Side-chain swaps in a minibinder against an anti-sigma factor antagonist

The starting design is a 70-residue helical minibinder that lays its fourth helix against the target, an anti-sigma factor antagonist from Bacillota. Every structure here is a computed model and every binding outcome a prediction, with nothing measured.

Starting design: MPNLTPEEKIIEKILKRGSKPDIRELLKKYPPEEVKRKALEFARRTGREGFEEFGEDLLDFLIERVKKEQ

Target: MNISSQKQGADLYIYLSGELDEYNASLVRDKVDALIDANISSERVIVNLAGVKFMDSTGIGFLIGRYKKLKRCSTPMYIQEPNLNADKILNISGIYSLIPKL

Here is the predicted structure of the unmutated complex.
């Protein structure tokens, strides 16, 4: 699982690549939370899933946890470019009503 | 998973894909705290040791969504 980020203007983009499951979610959380903390002045945080090959319900919990963290900072969070399988899982959970897809 | 009860099959779907309709079915039978306990116990029993933190956030979200439908 690889994680990278880029600031574009006031927006923080976080790129996830690999699998997002219970075996790596804690490491991914630690790295993503560090990126958020290092960029606390960002006006929006966008989590890009283009590189995520596999995601299960652990990934949904992961995204909700990041949403709760960002909500305490009043920072909007968005999801970008899930593949077809991830999009189906995210949609059936109802998460897009909480974390919009761009 | 051989030998899953119908209830355990519902829990498995929730834990695999975060299904709101499936957690709605459990909430017809059990209060929210018991649904969470049952789902997290199933996850531990079936070897999903890293799930608990993320599963609790997922389950809280799903339960809240079902409650808002009422």
């Amino acid at each position: 699982m690889n994680i990278s980020s880029q600031k574009q203007g006031a927006d923080l983009y976080i790129y996830l690549s690999g699998e997002l499951d219970e075996y790596n979610a804690s490491l991914v959380r630690d790295k993503v939370d560090a990126l958020i903390d290092a960029n606390i002045s960002s006006e929006r945080v966008i989590v890009n899933l283009a590189g995520v090959k596999f995601m299960d319900s652990t990934g949904i919990g992961f995204l909700i946890g990041r949403y709760k963290k960002l909500k305490r900072c009043s920072t909007p969070m968005y999801i970008q470019e899930p593949n077809l399988n991830a999009d189906k899982i995210l949609n059936i959970s109802g998460i897009y009503s909480l974390i919009p897809k761009l | 998973m051989p030998n899953l009860t119908p209830e355990e099959k519902i829990i498995e779907k929730i834990l695999k894909r975060g299904s709101k309709p499936d957690i709605r079915e459990l909430l017809k039978k059990y209060p929210p705290e018991e649904v969470k306990r049952k789902a997290l116990e199933f996850a531990r029993r079936t070897g999903r040791e890293g799930f608990e933190e993320f599963g609790e956030d997922l389950l809280d979200f799903l339960i809240e969504r079902v409650k808002k439908e009422q």

Along helix 4, the binder's F54 sits among target A25, S26, R29, T58, G61 and F62, and its F61 meets target I64, G94, I95 and L98. Binder F51, L58, L62 and R65 add packing, while binder E53 and D57 form salt bridges to target R29 and K68, respectively. From the preceding loop, binder R48 pairs with target E22 and D56 and hydrogen-bonds to target T58. In helix 1, the backbones of binder L15 and K16 hydrogen-bond to target S57. Each mutant is made from, and compared with, the best design so far, called the current lead.

1. Does L15Q reduce the binder's predicted affinity for the target? Yes, it reduces it. The glutamine keeps the backbone hydrogen bond to target S57, and binder D57 gains packing on target I64 and K68. However, binder K16 loses its bond to target S57, and binder R48 lets go of target D56 and T58. Replacing the leucine may shift how these other residues sit.

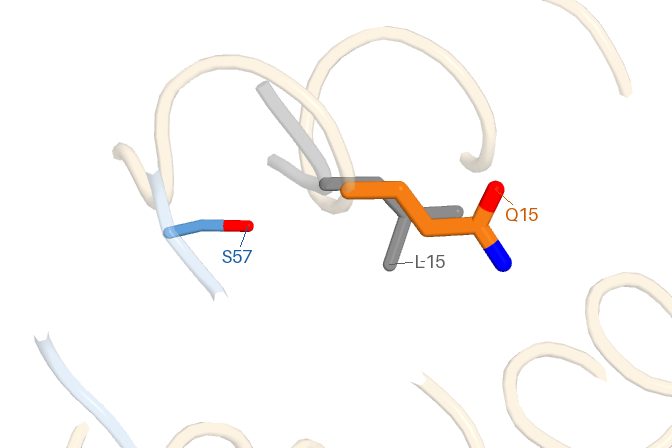
L15Q beside target S57, with the old side chain in gray, the new one in orange and the target in blue. Throughout, dashed lines are the polar contacts of just the one model drawn; the description keeps to bonds found in a majority of the models.

2. What binding outcome is expected of K16R? It is likely comparable to the current lead, which stays. This helix 1 position bonds to target S57 backbone to backbone, which arginine does just as lysine did, with the same positive charge. Binder E53 loses its packing on target R29 at no apparent cost.

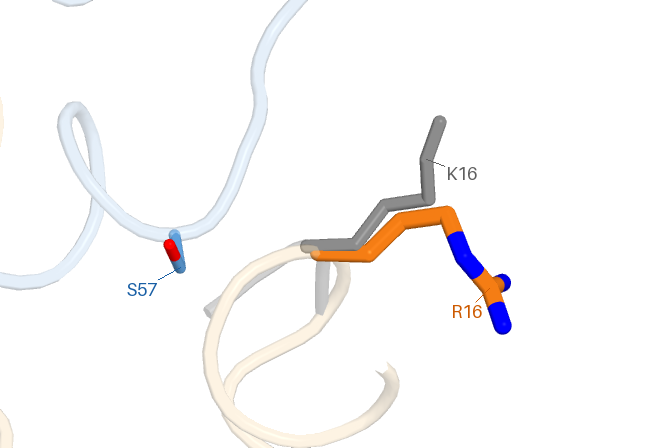
K16R beside target S57.

3. Is D57F predicted to improve on the current lead? No, it is a large step backward. The aspartate on helix 4 forms a salt bridge with target K68, and the phenylalanine mutant cannot be placed on the target with confidence. A bulky, uncharged ring is probably a poor substitute for a small acid facing a lysine.

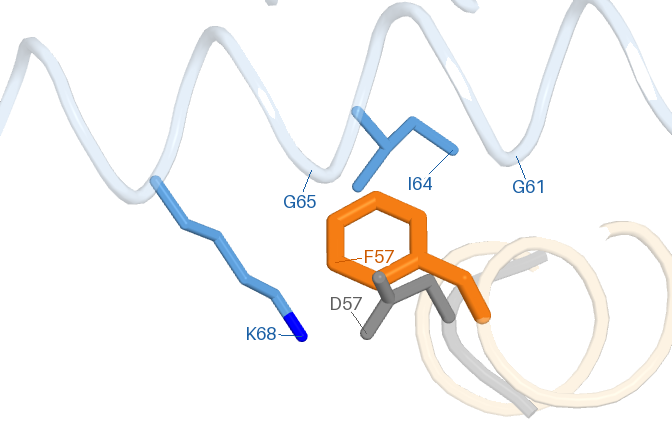
D57F laid onto the earlier design's pose, with target G61, I64, G65 and K68.

4. Is L15M+K16T+P21I predicted to bind worse than the current lead? Yes, worse. Binder M15 keeps the backbone bond to target S57, but T16 loses the one that lysine made and only grazes target D56 and S57. Position 21, in helix 2, has no lasting contact before or after. Binder R48 again releases target D56 and T58, which may contribute, though no single swap can be blamed.

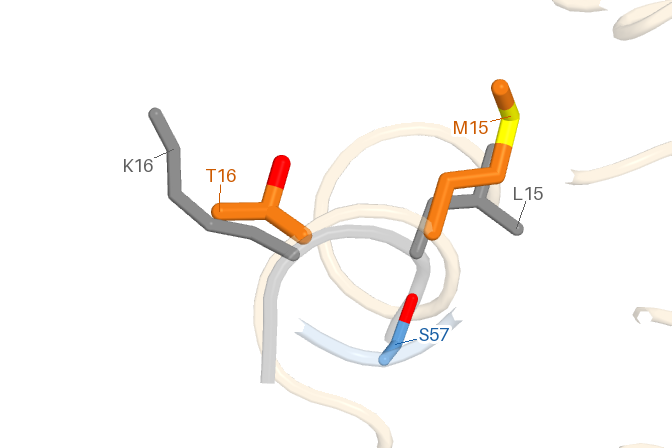
L15M+K16T near target S57.

5. Does L40F reduce the computed affinity? No, it raises it, and this mutant becomes the current lead. Neither side chain at this helix 3 position makes steady contact with the target. Elsewhere, binder K20 gains a backbone bond to target I92, binder E53 a hydrogen bond to target S26, and binder D57 packing on target I64, while some packing on target R29 and T58 is lost. The larger ring may act indirectly, by adjusting how the binder's helices fit together.

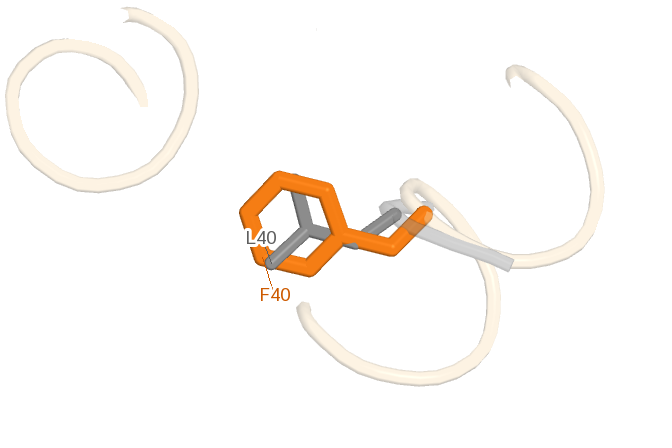
L40F, with no target residue close enough to be drawn.

6. How is R48F expected to bind relative to the current lead? Binding is likely to be greatly impaired. The ring still rests on target E22, but it cannot reproduce the arginine's salt bridges to target E22 and D56 or its hydrogen bond to target T58. In this mutant, nothing appears to make up for them.

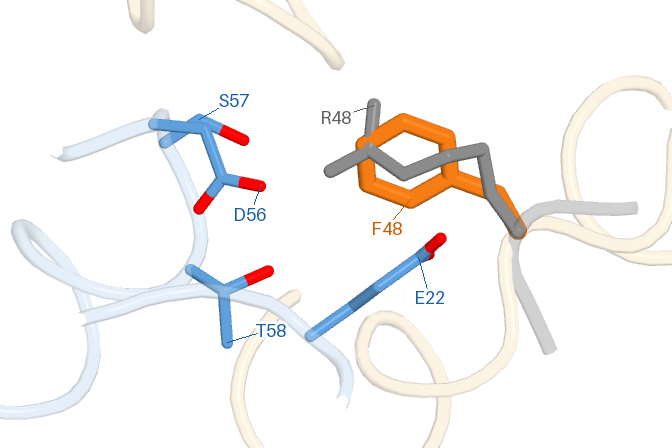
R48F with target E22, D56, S57 and T58.

7. Does D57W come out as a predicted improvement? No, it is a major setback. In the current lead, the aspartate packs against target I64 and K68 and pairs with the lysine's charge. With tryptophan, no reliable bound arrangement emerges. As with phenylalanine, lost charge and added bulk are both plausible causes.

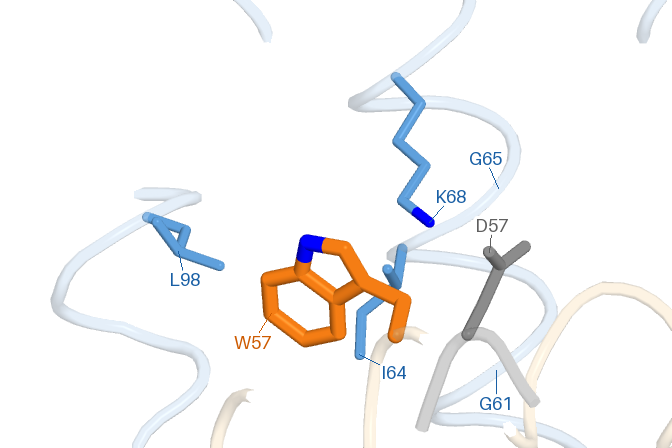
D57W with target G61, I64, G65, K68 and L98.

8. Is F54K a worse binder in the models? Yes, far worse. The phenylalanine fills a site between two target helices, lined by A25, S26, R29, T58, G61 and F62, and the lysine mutant has no dependable placement. Lysine would presumably give up the ring's packing and bring a positive charge close to target R29.

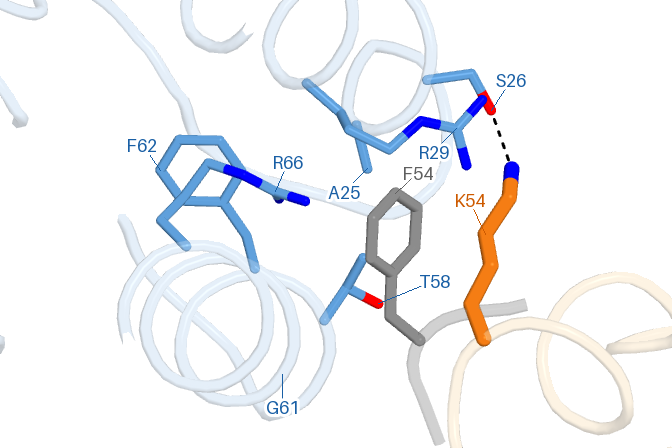
F54K among target A25, S26, R29, T58, G61 and F62.

9. Does R48E lower the predicted affinity? Yes, sharply. The glutamate keeps none of the arginine's contacts with target E22, D56 and T58, as might be expected of an acid facing other acids. The binder also loses its hydrogen bonds to target I92 and S26, and gains nothing in return.

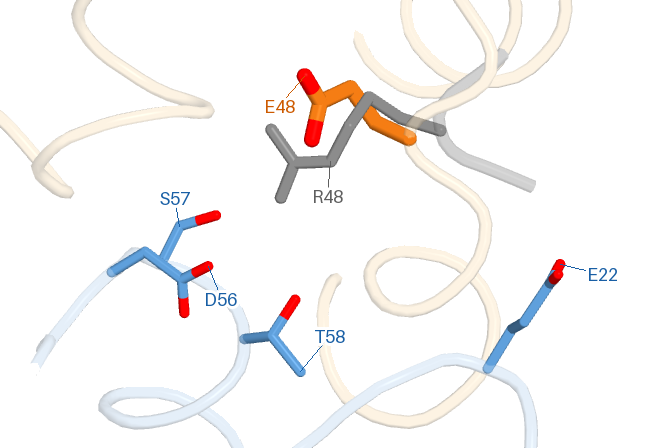
R48E with target E22, D56, S57 and T58.

10. What is the expected effect of G50Y on binding? It is likely to be severely impaired. The loop glycine only brushes target E22, whereas tyrosine packs against it, and binder R48 loses its salt bridges to target E22 and D56. The ring seems to crowd out the arginine, so a new contact can cost more than it brings.

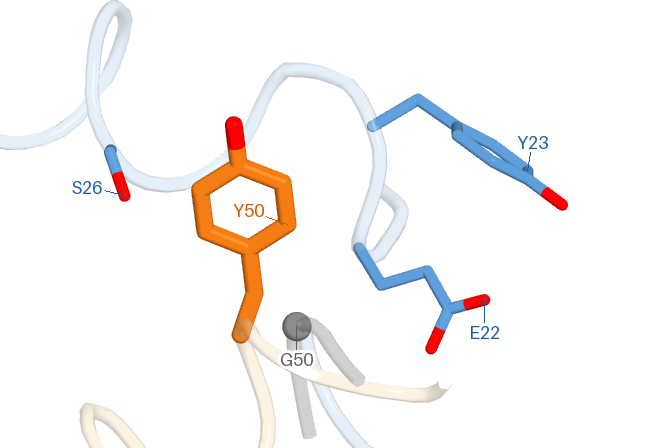
G50Y with target E22, Y23 and S26.

11. Is R48E+F54H+L58A predicted to be an improvement? No, it is roughly equal, and the current lead stays. Binder E48 again loses the arginine's contacts. H54 keeps much of the phenylalanine's packing and hydrogen-bonds to the backbone of target A25, while binder A58 touches target S57 but no longer I60. The backbones of binder I14, L15 and G18 form new bonds to target S57 as binder K16 loses its own. These changes may offset R48E, but the shares of the two helix 4 swaps cannot be separated.

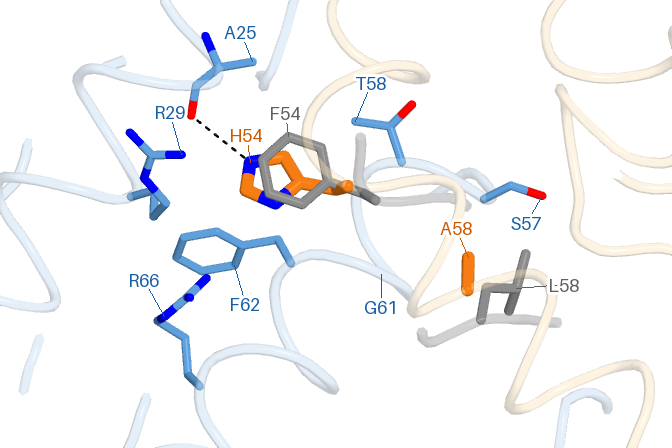
F54H+L58A with target A25, R29, S57, T58, G61 and F62.

12. Is L58I expected to bind worse than the current lead? No, they are comparable, and the swap is not kept. Isoleucine retains the leucine's packing on target S57 and I60 and adds target G61 and I64. The backbone-to-backbone bond with target S57 passes from binder K16 to L15, and binder K20 loses its bond to target I92. The gains and losses appear to cancel.

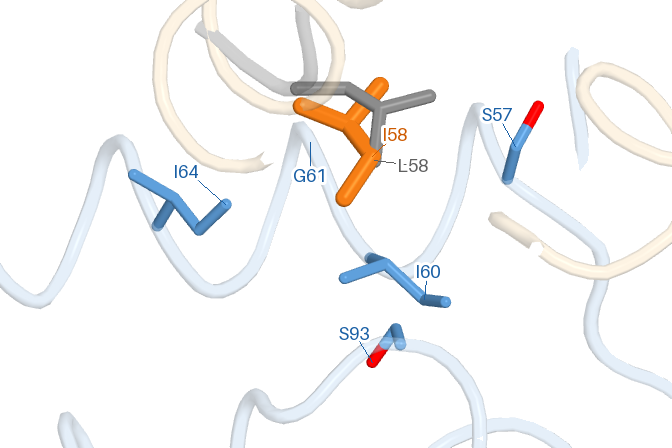
L58I with target S57, I60, G61, I64 and S93.

13. Does K20I reduce the modelled affinity? Yes, it does. The lysine in helix 2 bonds backbone to backbone with target I92, whereas isoleucine only skims target I92 and S93. Binder R65 gains packing on target G94, apparently too little to compensate. A side chain can matter even for a backbone contact, perhaps by influencing where that backbone lies.

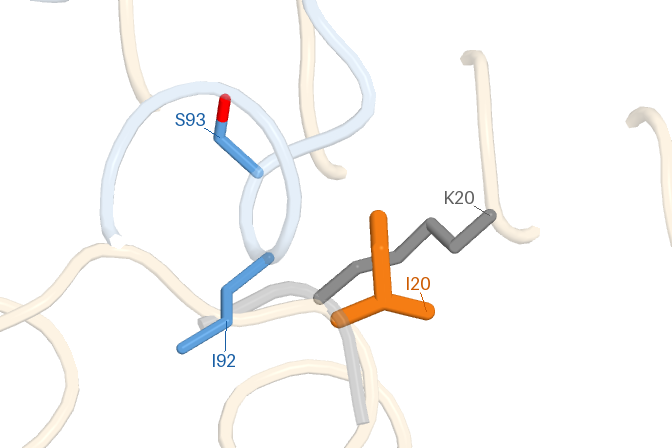
K20I beside target I92 and S93.

14. How is K16Q+R48N+F61Y expected to fare? Its binding is likely much weaker. The original residues supply a backbone bond to target S57, salt bridges to target E22 and D56, and packing on target I64, G94, I95 and L98, respectively. The mutant's complex is too uncertain to read. Losing the arginine's charge and adding a hydroxyl at a nonpolar patch could both hurt, but neither is isolated here.

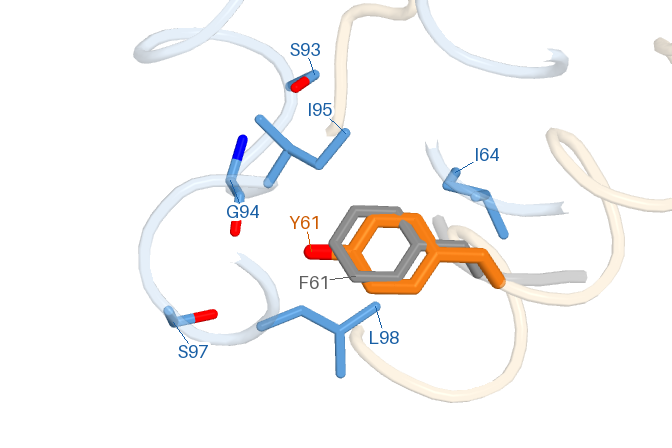
F61Y with target I64, S93, G94, I95, S97 and L98.

15. Is G18A+R48F+L58I a predicted advance on the current lead? No, it is a step backward. In the loop after helix 1, binder A18 packs on target S57 and I60, which glycine scarcely reached. Binder I58 trades target I60 for G61, and binder F48 has no steady contact. The loss of the arginine's bonds, along with binder F54's packing on target S26 and R29, probably outweighs the gains.

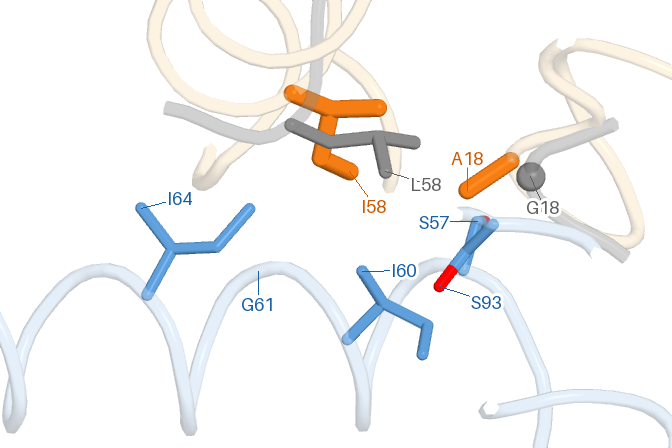
G18A+L58I with target S57, I60, G61, I64 and S93.

16. Is G18A+R48F+L58V predicted to bind worse? No, it is better, and all three swaps join L40F in the current lead. Binder A18 rests on target S57, and binder V58 adds target G61 to the leucine's contacts with S57 and I60. Binder F48 gives up the arginine's bonds but packs on target D56, while binder E49 gains packing on target D21 and a backbone bond to target T58. Binder L15 takes over K16's backbone bond to target S57, and the bonds to target I92 and S26 go. Only position 58 differs from the previous mutant, so valine beats isoleucine in this setting, perhaps because its smaller size lets the nearby loop settle onto the target.

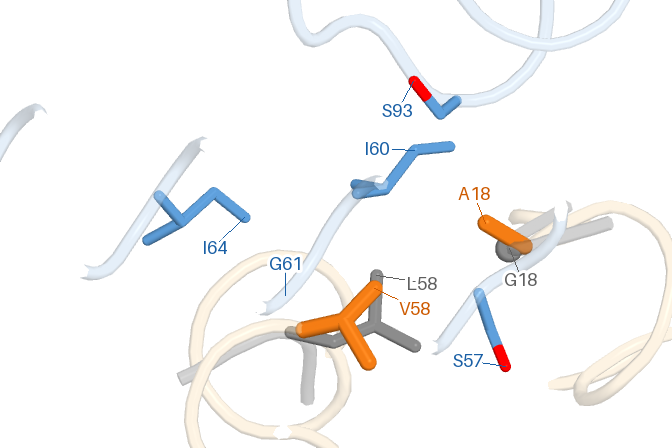
G18A+L58V with target S57, I60, G61, I64 and S93.

17. Does K16R+K20R+I23M reduce the predicted affinity? Yes, greatly. Binder R16 turns a glancing contact into a backbone bond with target S57. Binder R20 bonds to the backbones of target N91 and I92, where lysine had no steady contact, and position 23 in helix 2 still has none. Meanwhile, binder L15 loses its backbone-to-backbone bond with target S57, and binder F48 and E49 stop packing on target D56 and D21. Those losses may matter, but the contacts do not clearly explain so large a drop or single out a swap.

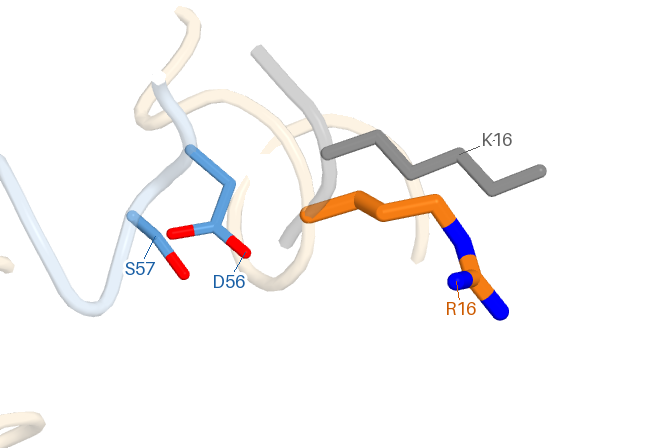
K16R beside target D56 and S57.

18. What binding outcome is expected of F61L? It is likely far poorer than the current lead's. The phenylalanine on helix 4 covers target I64, G94, I95 and L98, and with leucine no trustworthy complex is obtained. Since leucine is also nonpolar, the ring's size and flat shape probably matter here.

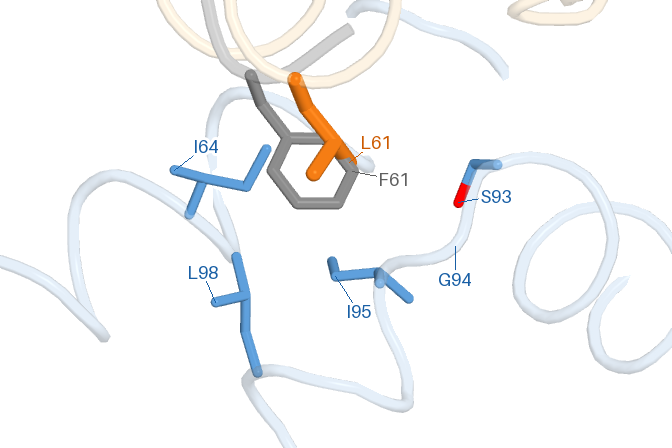
F61L with target I64, S93, G94, I95 and L98.

The best design overall is G18A+L40F+R48F+L58V. Its interface is modelled with confidence, and it is predicted to bind far better than the starting design.

Final design: MPNLTPEEKIIEKILKRASKPDIRELLKKYPPEEVKRKAFEFARRTGFEGFEEFGEDVLDFLIERVKKEQ

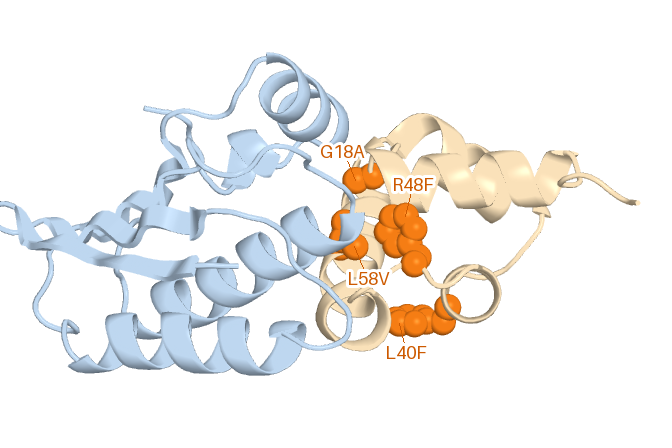
The whole final complex, with the target in pale blue, the binder in pale orange and the side chains that differ from the start as orange spheres.

Against this target, the predictions favor an interface carried by binder positions 54, 57 and 61 on helix 4. Position 54 suits a ring between target A25 and F62: phenylalanine is retained, histidine is tolerated in one combination, and lysine fares badly. Position 57 favors a small acid facing target K68 over a large aromatic. Position 61 favors phenylalanine over leucine on the nonpolar patch of target I64, I95 and L98.

Around that core, the models favor backbone hydrogen bonds from the end of helix 1 to target S57, with leucine kept at binder position 15 and lysine at 20. They also favor phenylalanine at binder position 40, away from the interface. Position 48 depends on its company. Arginine suits the acidic target E22 and D56, yet the best design has phenylalanine there, together with alanine at 18 and valine at 58. The predictions argue against replacing that arginine on its own, crowding it with a bulky residue at binder position 50, or adding contacts at the edge of the interface at the expense of those already made.